The target is FOG: TPR repeat from Nonlabens tegetincola, possibly a single domain of that protein.

Target sequence: MHAQSLMRKGIYYDVISKTDSALQLYNQVLKIASVNKDTVSLAGAYNNIGLVKWNRTELEAAMQDFIQSSTLFKQLGNTYGLASAQNNIGLILYDLGRYDEALEYHKSSLKSRIERQDSYGIGASYSNIATAFSKLNQR

Starting nanobody, numbered sequentially along the chain: DVQLQESGGGLVQAGGSLRLSCAASGSITLFRLVGWWRQAPGKEREFVARIDAGGFIYLADSVKGRFTISIDSAENTLALQMNRLKPEDTAVYYCFARRGGDYWGQGTQVTVSS

All structures and binding effects described here are predictions from evaluating modelled interfaces, not measurements.

Round 1 makes the replacement G100Y in the binder's CDR3, where Gly100 only grazes target Asn55. Predicted affinity increases, and the variant becomes the parent sequence. Tyr100 forms a hydrogen bond with target Asp95, so the gain probably comes from a long side chain reaching a partner that glycine cannot.

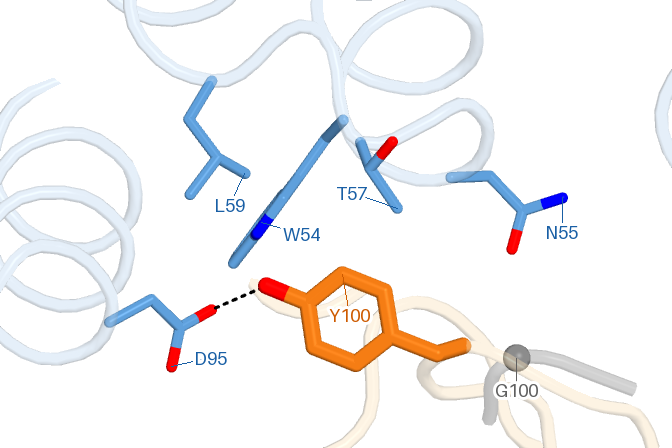
G100Y near target Trp54, Asn55 and Asp95, with the old side chain in gray, the new one in orange and target residues in blue. Dashes in these pictures mark polar contacts in a single prediction; the text goes by what most predictions agree on, which may be fewer bonds.

Round 2 introduces G54R in CDR2. The backbone of binder Gly54 hydrogen-bonds to target Ser84 and Asn88. The replacement is predicted to be severely damaging and is discarded. The variant cannot be placed reliably on the target, plausibly because a backbone lying this close to a helix leaves no room for arginine.

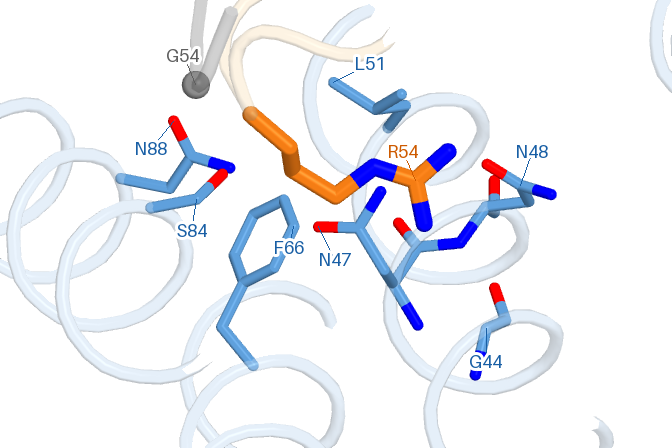
G54R overlaid on the parent's pose, near target Leu51, Ser84 and Asn88.

Round 3 combines D52E and G54L in CDR2. Binder Asp52 rests against target Leu51, while Gly54 makes its backbone bonds to target Ser84 and Asn88. The pair gives a much poorer predicted binder, and neither change is kept. Again no dependable binding pose emerges. Crowding at position 54 could account for this, although the effect of Glu52 cannot be separated.

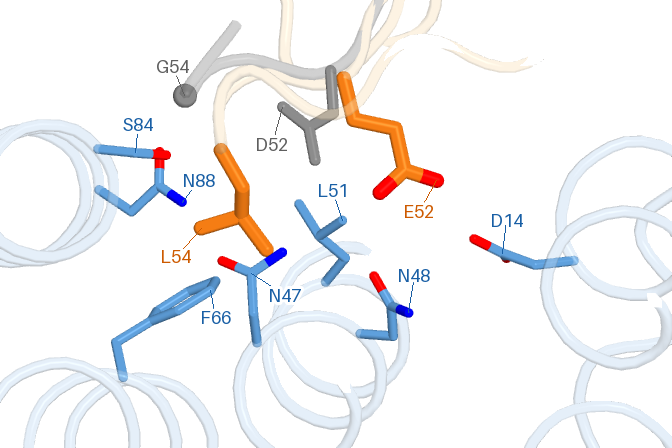
D52E and G54L overlaid on the parent's pose, near target Asn47, Leu51, Ser84 and Asn88.

In round 4, G55V alters the next CDR2 glycine, whose backbone hydrogen-bonds to target Tyr80. Predicted affinity decreases sharply, so the parent sequence stands. The variant's placement is too uncertain to assign contacts. Branched valine may be unable to adopt a backbone shape that glycine allows in this loop.

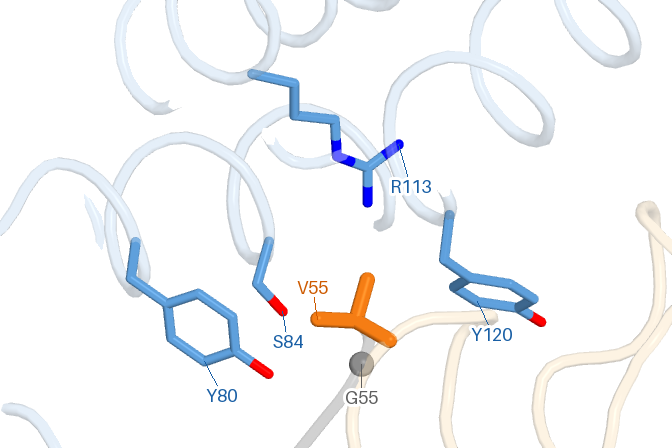
G55V beside target Tyr80, Ser84, Arg113 and Tyr120.

Round 5 tests Y58I in CDR2, where the binder's tyrosine lies against target Ile11. The predicted effect is negative, and Tyr58 stays. Ile58 still touches Ile11, and elsewhere binder Leu33 meets target Leu51 and binder Glu44 hydrogen-bonds to target Tyr12. These contacts do not explain the decline, though a flat ring may cover this surface better than a branched chain.

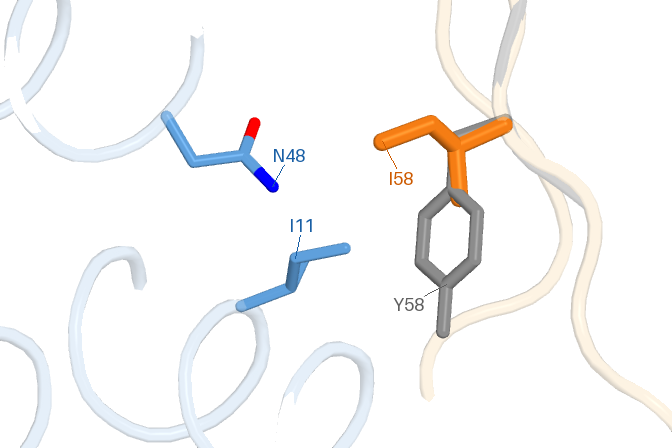
Y58I near target Ile11 and Asn48, with the parent overlaid on the variant's pose.

Round 6 brings R98H to CDR3. Binder Arg98 hydrogen-bonds to the backbone of target Asp14 and Val15, forms a salt bridge with Asp14 and leans on target Asn55. The modelled interface deteriorates, and the replacement is dropped. His98 touches and hydrogen-bonds to Asn55 but loses the other partners, even as binder Arg50 takes up a salt bridge with Asp14. Histidine probably lacks the reach and the multiple hydrogen-bond donors that suit arginine to this site.

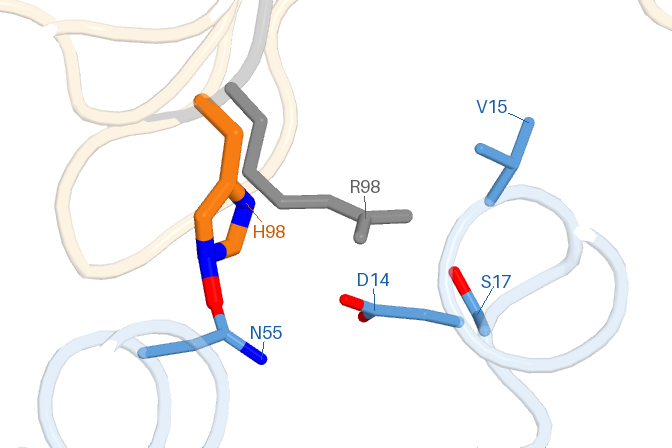
R98H among target Asp14, Val15, Ser17 and Asn55.

Round 7 returns to CDR3 with Y100D, replacing the tyrosine that hydrogen-bonds to target Asp95. This variant is a poorer predicted binder and is not retained. Binder Asp100 makes no lasting contact with the target. It is likely too short to fill the site, and its charge is a poor match for Asp95.

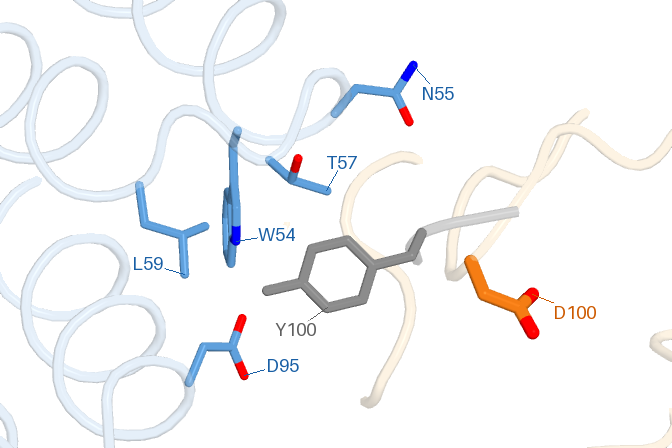
Y100D near target Trp54, Asn55, Leu59 and Asp95.

Round 8 makes L30M in CDR1, where binder Leu30 has only marginal contact with target Asn128. The replacement is predicted to be strongly advantageous and joins Tyr100 in the parent sequence. Met30 settles against target Leu91, Tyr94 and Thr131, suggesting that its longer, flexible chain reaches a largely nonpolar patch that leucine misses. Other contacts shift as well. Binder Tyr100 now lies against target Trp54, binder Arg32 trades a hydrogen bond to the Trp54 backbone for one to target Asn55, and binder Arg98 loses its salt bridge.

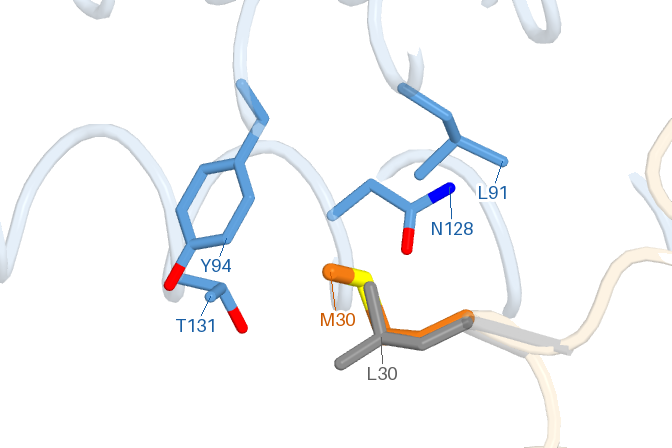
L30M beside target Leu91, Tyr94, Asn128 and Thr131.

Round 9 pairs Y100L with D102S in CDR3. Binder Tyr100 contacts target Trp54, Thr57, Leu59 and Asp95 and hydrogen-bonds to the last, whereas binder Asp102 just brushes target Ser17. The predicted effect is strongly negative, leaving the parent sequence unchanged. Leu100 only skims target Asn55, Ser102 has no stable partner, and binder Thr29 and Arg32 lose hydrogen bonds. Removal of the tyrosine is the likelier cause, but the pair does not isolate it.

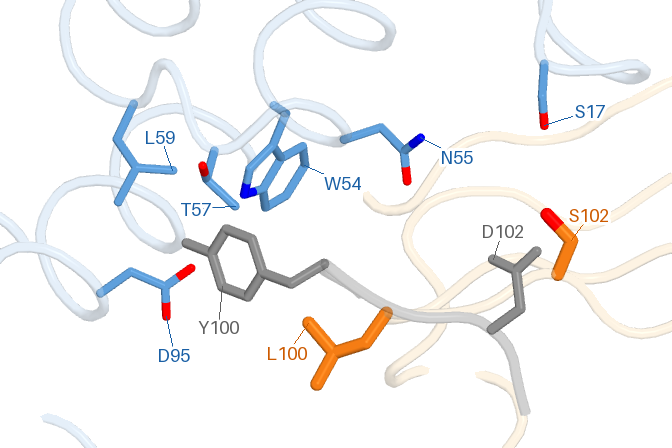
Y100L and D102S with target Ser17, Trp54, Asn55, Leu59 and Asp95.

Round 10 applies G55P to the CDR2 glycine whose backbone bonds to target Tyr80. The modelled interface deteriorates greatly, and Gly55 is kept. Pro55 preserves that bond and adds contact with target Tyr120, so its own contacts do not account for the result. Farther away, binder Tyr58 loses target Tyr12 and binder Tyr100 loses target Trp54. Like valine, proline may restrict the loop in a way that changes how the whole binder sits.

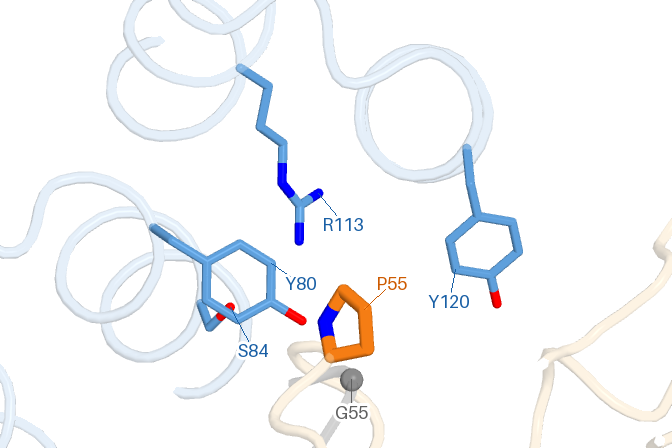
G55P beside target Tyr80, Ser84, Arg113 and Tyr120.

In round 11, Y100G restores the original CDR3 glycine in place of the tyrosine that spans target Trp54, Thr57, Leu59 and Asp95. Predicted affinity decreases steeply, and the reversion is rejected. Gly100 scarcely reaches target Asn55. In CDR1, binder Thr29 loses its bond to target Asn128 and Met30 loses target Leu91. The tyrosine therefore seems to help seat the neighbouring loop, and its removal could have been enough to explain round 9.

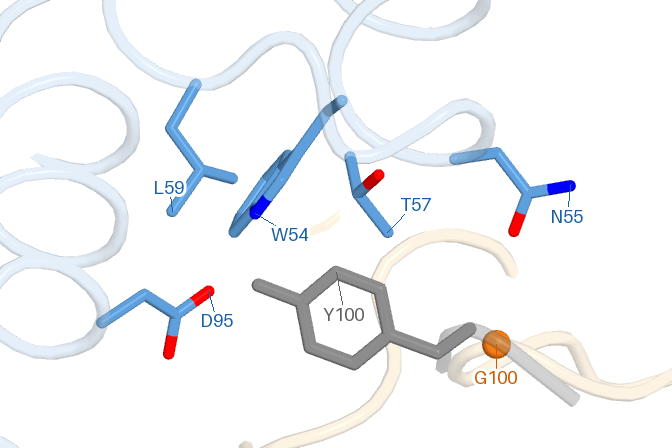
Y100G near target Trp54, Asn55, Thr57, Leu59 and Asp95.

Round 12 introduces F56H and Y58F together in CDR2. Binder Phe56 sits against target Asn47, Phe73, Tyr80 and Ser84, and binder Tyr58 against target Arg8, Ile11 and Tyr12. The modelled interface improves, and both replacements enter the parent sequence. His56 gives up Asn47 and Phe73 but stays on Tyr80 and Ser84, adding a hydrogen bond to the serine. Phe58 keeps the tyrosine's partners, which suggests that the hydroxyl is dispensable. The new bond may contribute, but the gain cannot be assigned to either replacement alone.

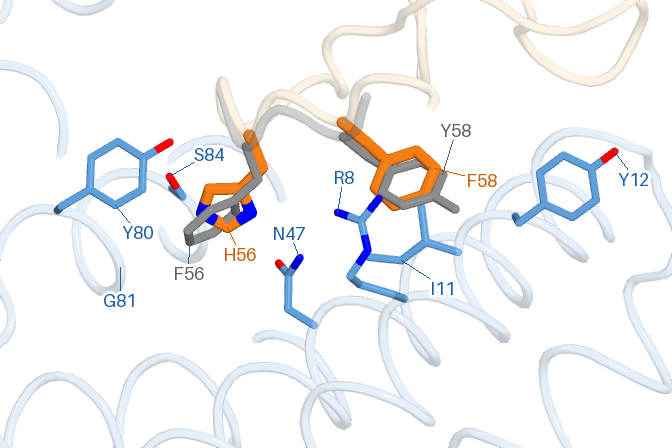
F56H and Y58F with target Arg8, Ile11, Tyr12, Tyr80 and Ser84.

Round 13 combines G54S in CDR2 with R99S in CDR3. The backbone of binder Gly54 bonds to target Ser84, Asn88 and Arg113, and binder Arg99 forms a salt bridge with target Asp95. The combination is predicted to be highly damaging and is set aside. No trustworthy pose is obtained. Even serine may be too large at position 54, but removing the salt bridge could also be responsible.

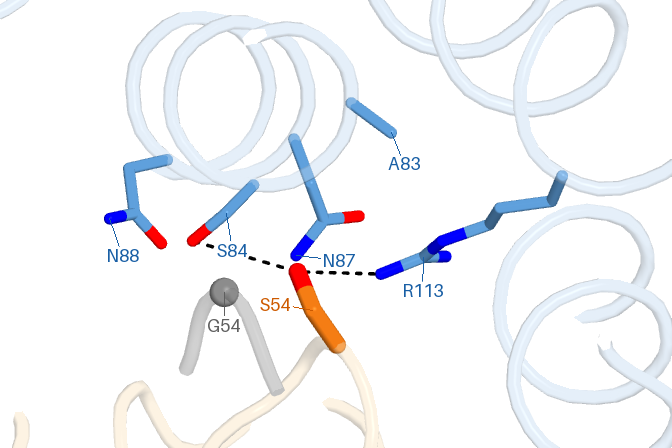
G54S near target Ser84, Asn87, Asn88 and Arg113.

Round 14 examines H56V in CDR2, where the binder's histidine touches target Tyr80 and Ser84 and hydrogen-bonds to the latter. The result is a poorer predicted binder, so His56 remains. Val56 retains only Tyr80. It is probably too short to extend to Ser84, which both histidine and phenylalanine reach, and its side chain cannot hydrogen-bond.

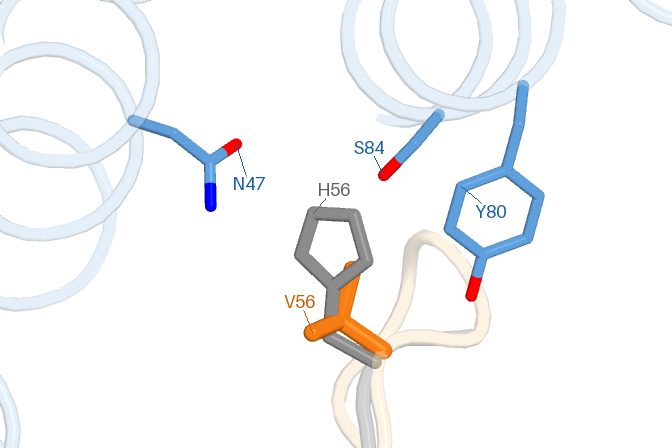
H56V beside target Asn47, Tyr80 and Ser84.

Round 15 makes Y100P in CDR3. Here binder Tyr100 touches target Trp54, Asn55, Thr57, Leu59 and Asp95, with hydrogen bonds to Trp54 and Asp95 and another from its backbone to Asn55. Predicted affinity decreases, and the tyrosine is retained. Pro100 has no persistent target contact, and the bond between binder His56 and target Ser84 also disappears. As with the other alternatives here, the likely problem is the absence of a long ring with a polar tip.

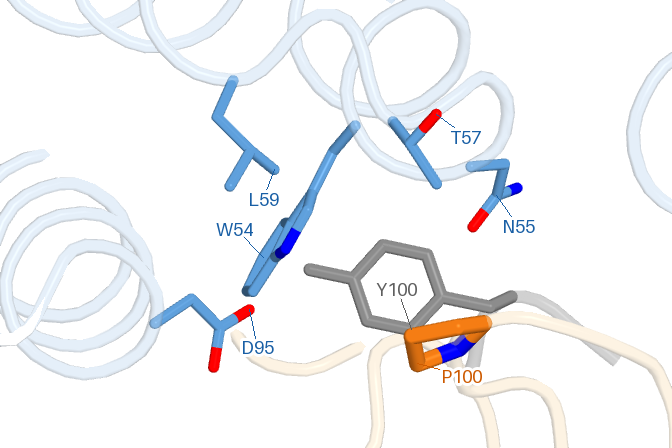
Y100P near target Trp54, Asn55, Thr57, Leu59 and Asp95.

Round 16 tests F58I in CDR2, where the binder's phenylalanine covers target Arg8, Ile11 and Tyr12. The predicted effect is strongly negative, and the parent sequence is unchanged. Ile58 keeps only Ile11. Binder Phe47 also loses Tyr12, and binder Gly54 and His56 lose their bonds to target Ser84. Together with round 5, this suggests that an aromatic ring at position 58 helps hold CDR2 in place.

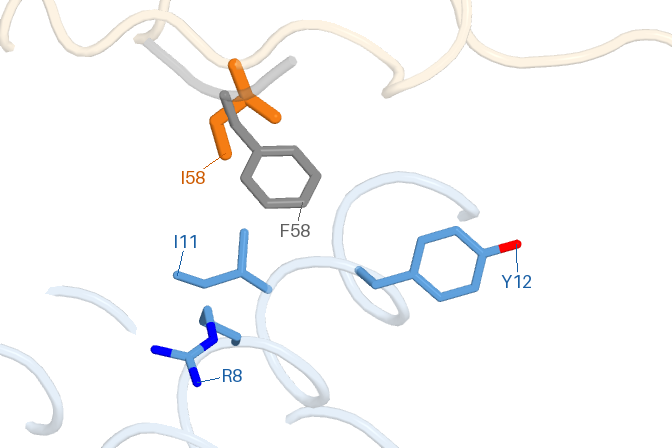
F58I beside target Arg8, Ile11 and Tyr12.

The best design is the one from round 12, carrying L30M, F56H, Y58F and G100Y. It has a confidently modelled interface and is a much better predicted binder than the starting nanobody.

Final sequence: DVQLQESGGGLVQAGGSLRLSCAASGSITMFRLVGWWRQAPGKEREFVARIDAGGHIFLADSVKGRFTISIDSAENTLALQMNRLKPEDTAVYYCFARRYGDYWGQGTQVTVSS

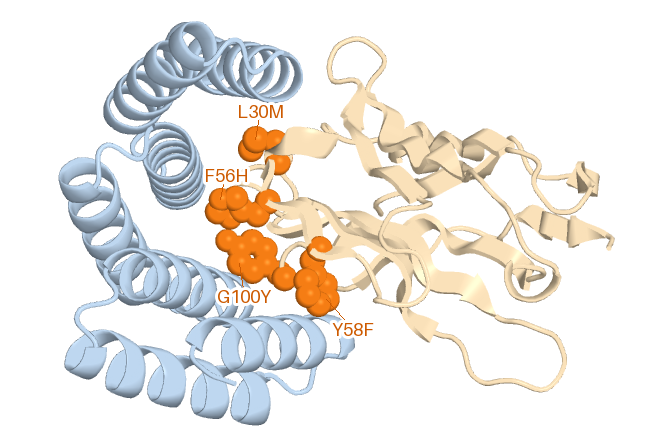
The final complex, with the target in pale blue, the binder in pale orange and the side chains that differ from the start as orange spheres.

Against this mostly helical surface, the predictions favor a binder anchored by all three CDRs. In CDR1, they favor the long, flexible methionine over leucine at position 30, facing target Leu91, Tyr94 and Thr131. In CDR3, they favor tyrosine at 100, with its ring against target Trp54, Thr57 and Leu59 and a hydrogen bond to Asp95. They also favor arginine at 98, which reaches the backbone of target Asp14 and Val15. Binder Arg99 pairs with Asp95, though it is never changed on its own.

In CDR2, the predictions favor glycine at 54 and 55, where the backbone itself bonds to target Tyr80, Ser84, Asn88 and Arg113. Position 56 is best served by a ring that reaches target Tyr80 and Ser84, with histidine in the best design. Position 58 suits an aromatic ring across target Arg8, Ile11 and Tyr12. The changes to avoid, on these predictions, are adding side chains at 54 or 55, putting branched aliphatic residues at 56 or 58, shortening Arg98 to histidine, and exchanging Tyr100 for a small, aliphatic or acidic residue.